Scientist: This site on a phage tail assembly protein mixes greasy side chains with exposed backbone. How does a small helical binder cover the first while satisfying the hydrogen-bonding needs of the second?

The target is: MKEIKLSKSVRAHGDELHVLELREPTGKDVRELGFPYTASGDAGVKMDAGVIAKYISRLAGVPPSSVDEMQPSDLNTISWEIVGFFLGNSAQDNS

The starting minibinder is: SSSEEEEEEEAKARNNIQNIEGFVAFFQKQGRHSAFARELMRELVRVIERLMRRNPQFRGQLRRLLRALQRLLAQ

Structure prediction before any mutation:
Amino acid sequence: MKEIKLSKSVRAHGDELHVLELREPTGKDVRELGFPYTASGDAGVKMDAGVIAKYISRLAGVPPSSVDEMQPSDLNTISWEIVGFFLGNSAQDNS
Amino acid sequence: SSSEEEEEEEAKARNNIQNIEGFVAFFQKQGRHSAFARELMRELVRVIERLMRRNPQFRGQLRRLLRALQRLLAQ
């Protein structure tokens, strides 16, 4: 479970949330939603904002309208946390 | 017109570079990289090489990113 503080709260299920808690994705989540980025083809490399939004909604248990309310900086932060689940161990410090 | 197409192509390249910079910074913060992460780094190298061919004006930036990824992959 990864806790993310929002710079601006969002509404979910009638509540005001200042923090999202993300569970780790499973193989089923990946099969159903795909990977949160694309790297190859003529398009090059990008984060897939649509897939990211689906991961936020599923992993945090909030409706898509909550994701639509997020500040772009919060979305960017959360995007990298989600990508981190795929690319290595979560939240490691190498100090 | 064709001027609009040129601007769109350059904007696409700038967006790709920005995205690659984000991934490189992310990887540099990690102490270890999974096989999946290393596979993505190799794909980013290929993307950088294509961008350098299409966008000579960005070769300096792209070489820096390429070297950073190569150093990460050598670990």

Colleague: All structures and binding effects here are model predictions, not experimental findings. The binder's first two helices lie against a target strand region, including Tyr37 and Val45, and a target helix carrying Trp80 and Leu87. We compare each mutant with the parent, the best design so far.

Scientist: In the binder's second helix, Ala37 touches the target's Leu87, and Glu43 its Ala39 and Ser40. If we swap in A37L and E43R, does the hold change?

Colleague: Yes, it is predicted to lose hold, so the parent stays. No reliable bound arrangement emerges. Leucine may crowd a space suited to alanine, but either mutation could be responsible.

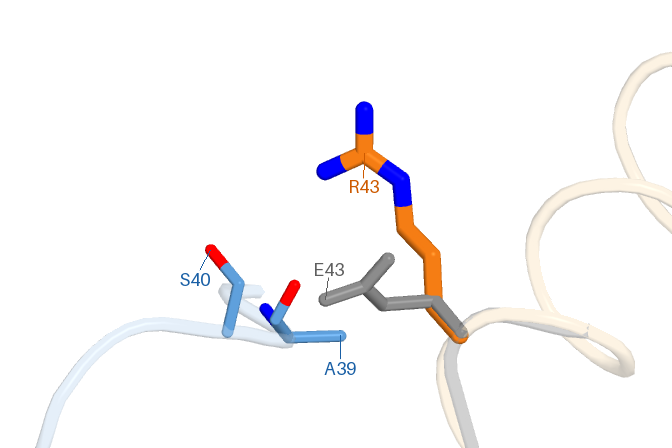
E43R overlaid on the parent's pose near target Ala39 and Ser40, with the old side chain gray, the new orange and target residues blue. Here and below, any dashes link polar atoms that lie close in one sampled model; some don't hold up in repeat predictions, and the text doesn't count them.

Scientist: Leu44, in the same helix, rests against the target's Val45. True or false: L44I costs some binding.

Colleague: False; predicted binding improves, and this becomes the parent. Ile44 still meets Val45, while binder Phe23 gains target Met47 and binder Phe36 loses target Phe35. Branching nearer the backbone may subtly adjust the fit.

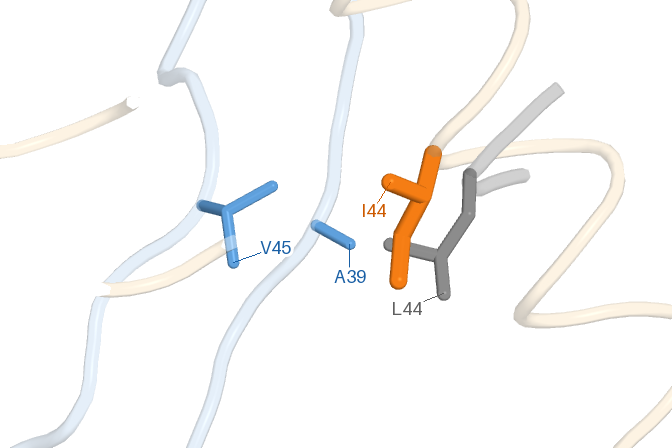
L44I beside target Ala39 and Val45.

Scientist: Ala37 touches target Leu87, and Glu43 now also hydrogen-bonds to the backbone of target Gly41. Do A37P and E43L bring stronger binding?

Colleague: No, predicted binding weakens sharply, with no trustworthy placement. Proline lacks the amide hydrogen a helix uses and may distort it, though leucine also forfeits that hydrogen bond.

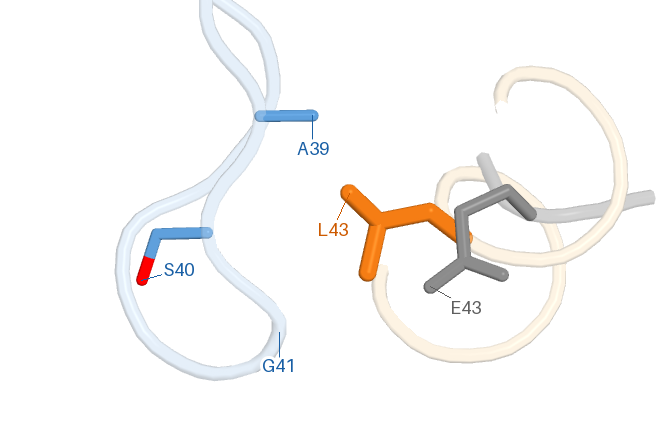
E43L with target Ala39, Ser40 and Gly41.

Scientist: Ile44 sits against target Val45. Does the I44Y mutant bind more tightly than the parent?

Colleague: No, far less tightly in the prediction, and its position is uncertain. A space that accepts leucine or isoleucine is probably too cramped for tyrosine's ring.

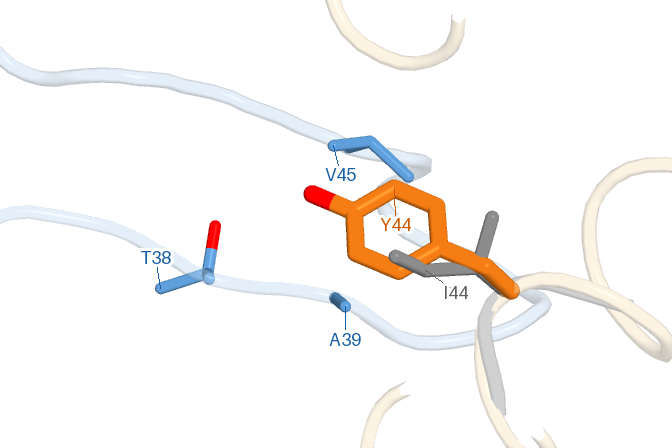
I44Y overlaid on the parent's pose near target Thr38, Ala39 and Val45.

Scientist: Glu43 contacts target Ala39, Ser40 and Gly41. Before I put E43R alone on the order sheet, does it hurt binding?

Colleague: No, it's predicted to be essentially neutral, and we keep the parent. Arg43 only grazes Ala39, so glutamate's charge and hydrogen bond seem dispensable. That casts suspicion on A37L in the earlier pair, although the parent differed.

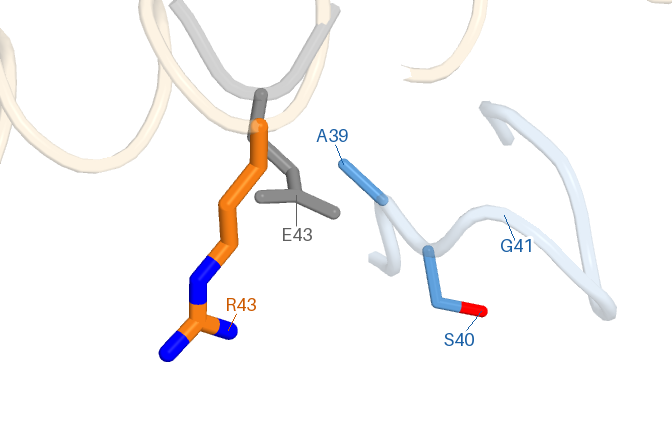
E43R with target Ala39, Ser40 and Gly41.

Scientist: Phe23, in the first helix, nestles among the target's Tyr37, Val45, Met47, Trp80 and Leu87, while Glu43 lies by target Ala39. With F23H and E43D, does the hold change?

Colleague: Yes, the modelled hold is much weaker, with no dependable docking. Since position 43 tolerates arginine, I suspect the polar histidine in that greasy pocket, but the mutations aren't separated.

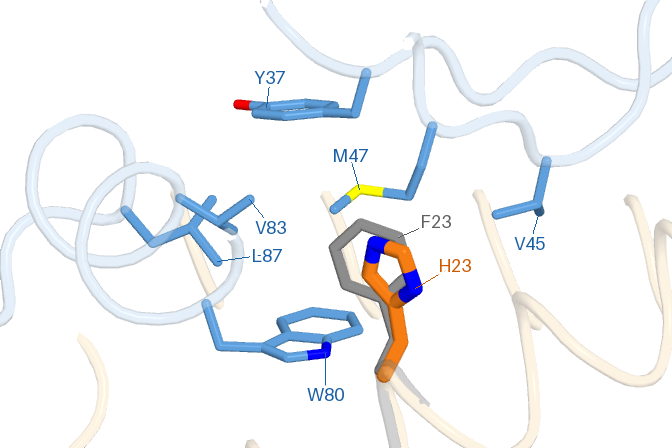
F23H overlaid on the parent's pose among target Tyr37, Val45, Met47, Trp80 and Leu87.

Scientist: True or false: F23V alone, in that same pocket, costs binding.

Colleague: True, much of the predicted binding is lost, along with any clear placement. Valine is hydrophobic but probably too short to bridge the target's strands and helix as phenylalanine does.

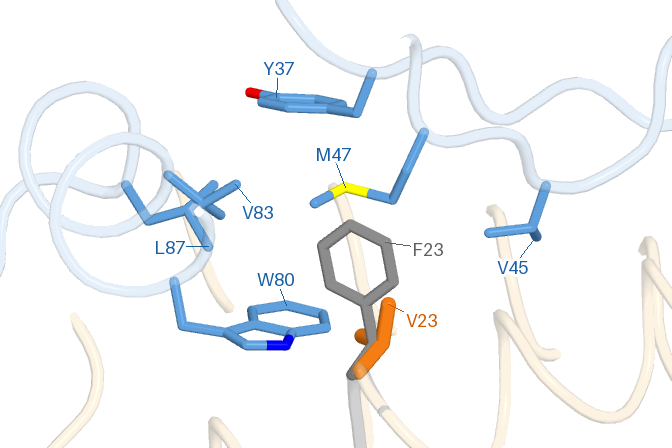
F23V overlaid on the parent's pose among target Tyr37, Val45, Met47, Trp80 and Leu87.

Scientist: Ile20 in the first helix touches target Val45, and Arg50 in the second touches target Gly41. Do I20S and R50F strengthen binding?

Colleague: No; computed binding about matches the parent, which stays. Ser20 hardly reaches Val45, while Phe50 lies against target Gly41 and Asp42. Either both positions are forgiving, or a gain offsets a loss.

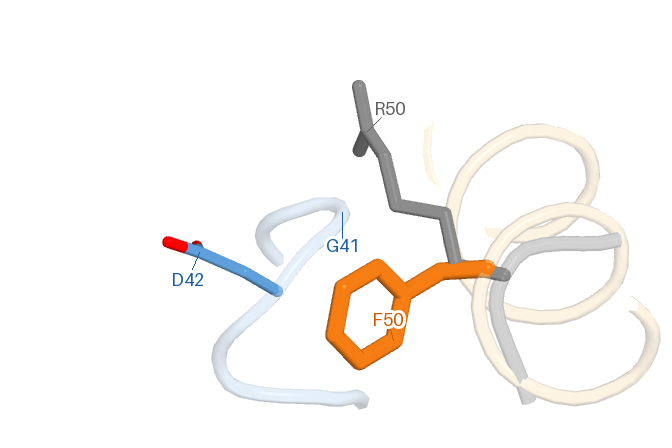
R50F beside target Gly41 and Asp42.

Scientist: In the first helix, Asn16 touches target Gly44 and hydrogen-bonds to the backbone of target Val45, while Phe27 covers target Leu87. Does a mutant with N16Q and F27K bind more tightly?

Colleague: No, it's predicted to bind far less tightly, without settling anywhere convincing. Glutamine may overshoot the backbone partner, and lysine brings charge to a greasy patch. Either could explain it.

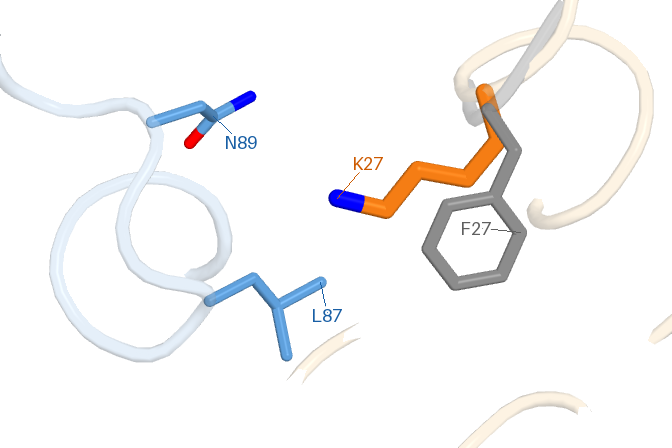
F27K overlaid on the parent's pose near target Leu87 and Asn89.

Scientist: Back to Arg50, against target Gly41. Before I order R50N, does it hurt?

Colleague: No, the prediction is essentially neutral, so the parent stands. Asn50 hydrogen-bonds to Gly41's backbone. This position by a target loop appears to accept quite different chemistries.

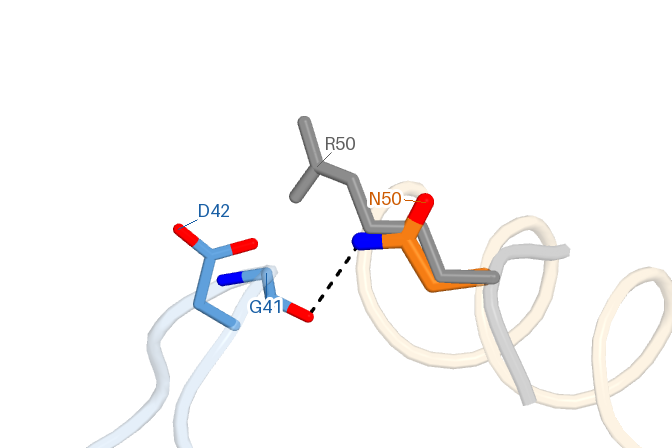
R50N beside target Gly41 and Asp42.

Scientist: Phe23 fills the pocket by target Trp80, and Ile44 meets target Val45. If we swap in F23Y and I44V, is the hold different?

Colleague: Yes, it's predicted to lose hold badly, leaving no credible complex. The added hydroxyl may be buried without a partner, or valine may leave a gap. Conservative-looking mutations can still be costly.

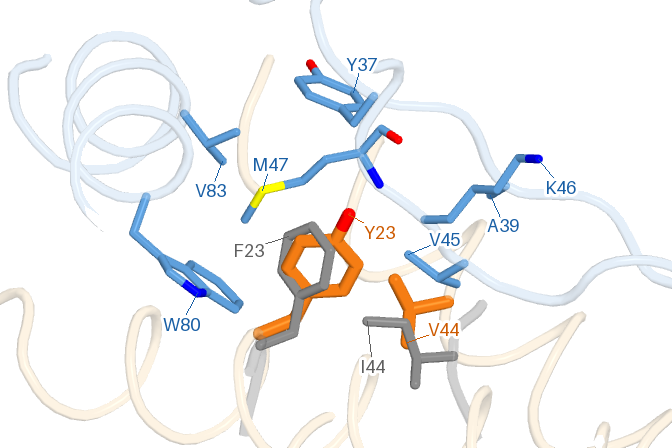
F23Y and I44V with target Tyr37, Ala39, Val45, Met47 and Trp80.

Scientist: Asn16 bonds to target Val45's backbone, and Leu40, in the second helix, touches target Tyr37 and Leu87. True or false: N16S with L40F costs binding.

Colleague: False; the predicted gain is large, and this is the new parent. Ser16 keeps the backbone bond, while Phe40 keeps leucine's partners and adds target Thr38 and Ala39. Binder Gln30 also bonds to target Asn89. The broader ring plausibly covers the strand better, but neither mutation is isolated.

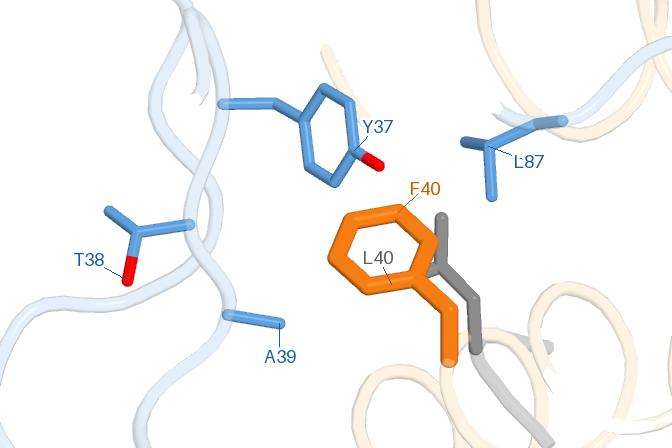
L40F with target Tyr37, Thr38, Ala39 and Leu87.

Scientist: Phe36, in the second helix, leans on target Leu87, and Leu72, in the third, has no lasting target contact. Do F36N and L72F bring stronger binding?

Colleague: Yes, stronger binding is predicted, and both carry forward. Asn36 only brushes target Phe86 and Leu87, Phe72 makes no stable contact, and binder Gln30 switches its bond to Leu87's backbone. These contacts don't clearly explain the gain.

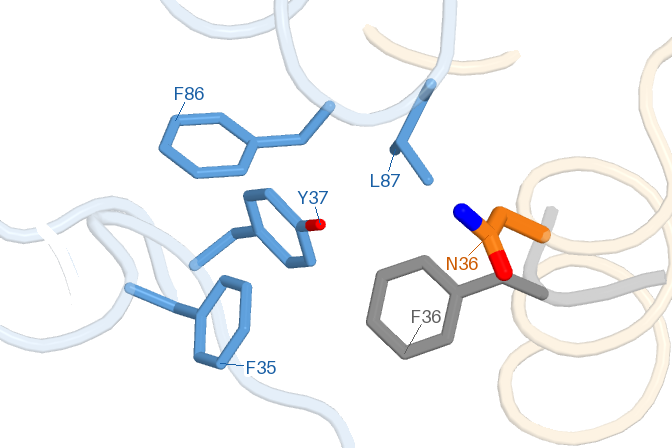
F36N with target Phe35, Tyr37, Phe86 and Leu87.

Scientist: Asn15, in the first helix, skims target Val45, and loop residue Gly31 has no regular partner. With N15E and G31P, is binding tighter?

Colleague: No, about as tight in the model, so we keep the parent. Glu15 still skims Val45, Pro31 finds no partner, and Gln30 loses its bond to target Leu87. Both positions seem peripheral.

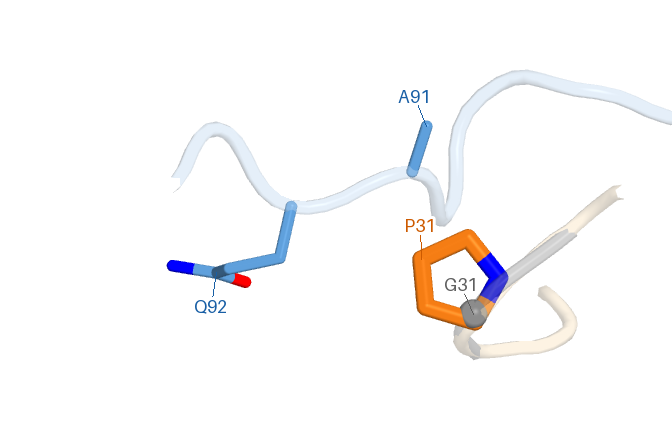
G31P near target Ala91 and Gln92.

Scientist: Neither Gly31 nor Ala35, in the second helix, consistently touches the target. Before I order G31P with A35R, does it hurt?

Colleague: No, it's predicted to be neutral, and the parent remains. Pro31 grazes target Asn89, and Arg35 finds no partner. Gln30's bond disappears again, suggesting it contributes little.

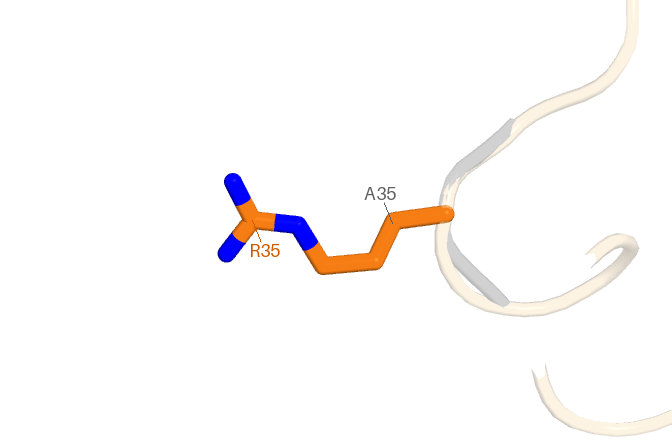
A35R, with no target residue close enough to draw.

Scientist: Glu43 now only brushes target Ala39. If we swap in E43A, does the hold change?

Colleague: Not really; the predicted hold is as before, and so is the parent. Alanine makes the same glancing contact, so the long acidic side chain apparently adds little.

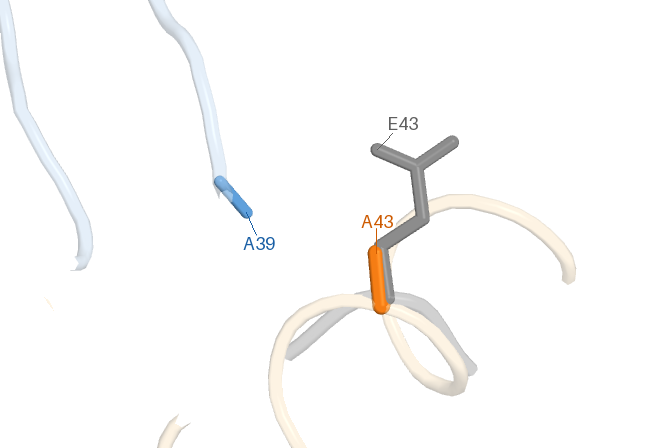
E43A beside target Ala39.

Scientist: Pair that mutation by target Ala39 with one at Asn55, a loop residue without steady target contact. True or false: E43A with N55F costs binding.

Colleague: False; predicted binding is retained, with no change of parent. Ala43 skims Ala39 and Phe55 engages nothing on the target, which probably explains why the extra ring buys nothing.

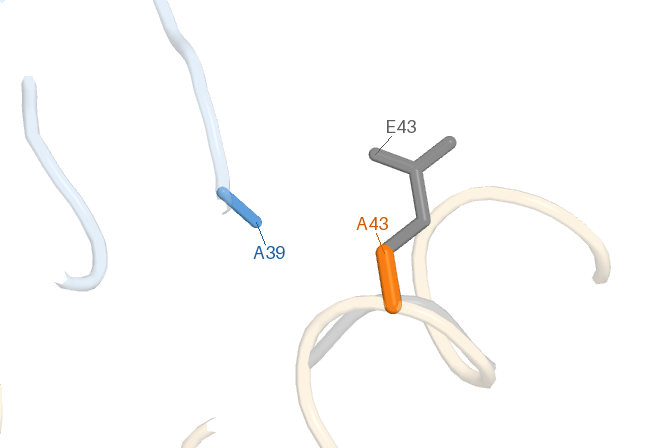
E43A, from the mutant also carrying N55F, beside target Ala39.

Scientist: Phe26, in the first helix, covers the target's Trp80, Val83, Gly84 and Leu87, and Phe40 spans its Tyr37 to Ala39 and Leu87. Do F26P and F40L strengthen binding?

Colleague: No, predicted binding weakens greatly, and the placement becomes unreliable. Earlier parents dock with Leu40, so I mainly suspect proline, which removes a broad contact and may kink the helix. Losing Phe40 could contribute too.

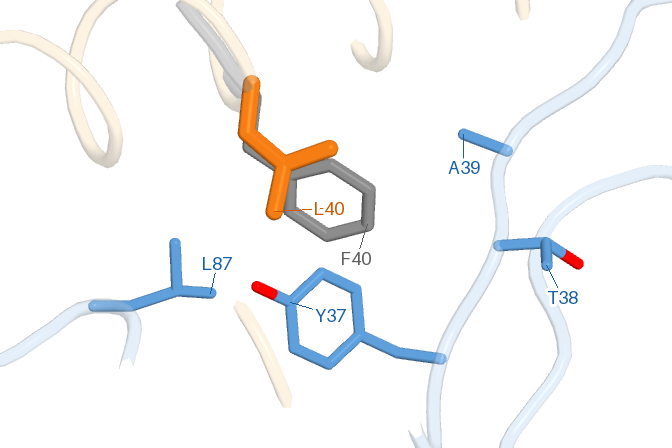
F40L overlaid on the parent's pose near target Tyr37, Thr38, Ala39 and Leu87.

Scientist: Which design comes out best?

Colleague: The one carrying N16S, F36N, L40F, L44I and L72F. Its predicted binding is far better than the start's, and its interface is confidently modelled.

Its sequence is: SSSEEEEEEEAKARNSIQNIEGFVAFFQKQGRHSANAREFMREIVRVIERLMRRNPQFRGQLRRLLRALQRFLAQ

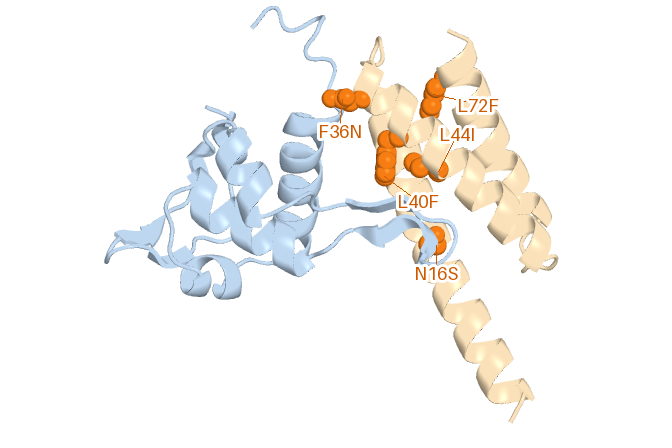
The final complex, with the target pale blue, the binder pale orange and side chains differing from the start as orange spheres.

Scientist: So what does this target want from a binder?

Colleague: The predictions favor an aromatic core: binder Phe23 between the target's Tyr37, Val45 and Trp80, Phe26 and Phe27 along its helix at Leu87, and Phe40 over its strand. Beside these, they favor a compact aliphatic Ile44 against target Val45 and probably a small Ala37 against target Leu87. Short polar side chains, binder Ser16 and Asn19, satisfy Val45's backbone.

Binder positions 15, 31, 35, 43, 50 and 55 look forgiving, even though Arg50 forms a salt bridge with target Asp42 in the final model. The predictions argue against shrinking Phe23 or placing a bulky ring at 44 and, less certainly because those mutations come in pairs, against polar groups in the aromatic core and proline in the contacting helices.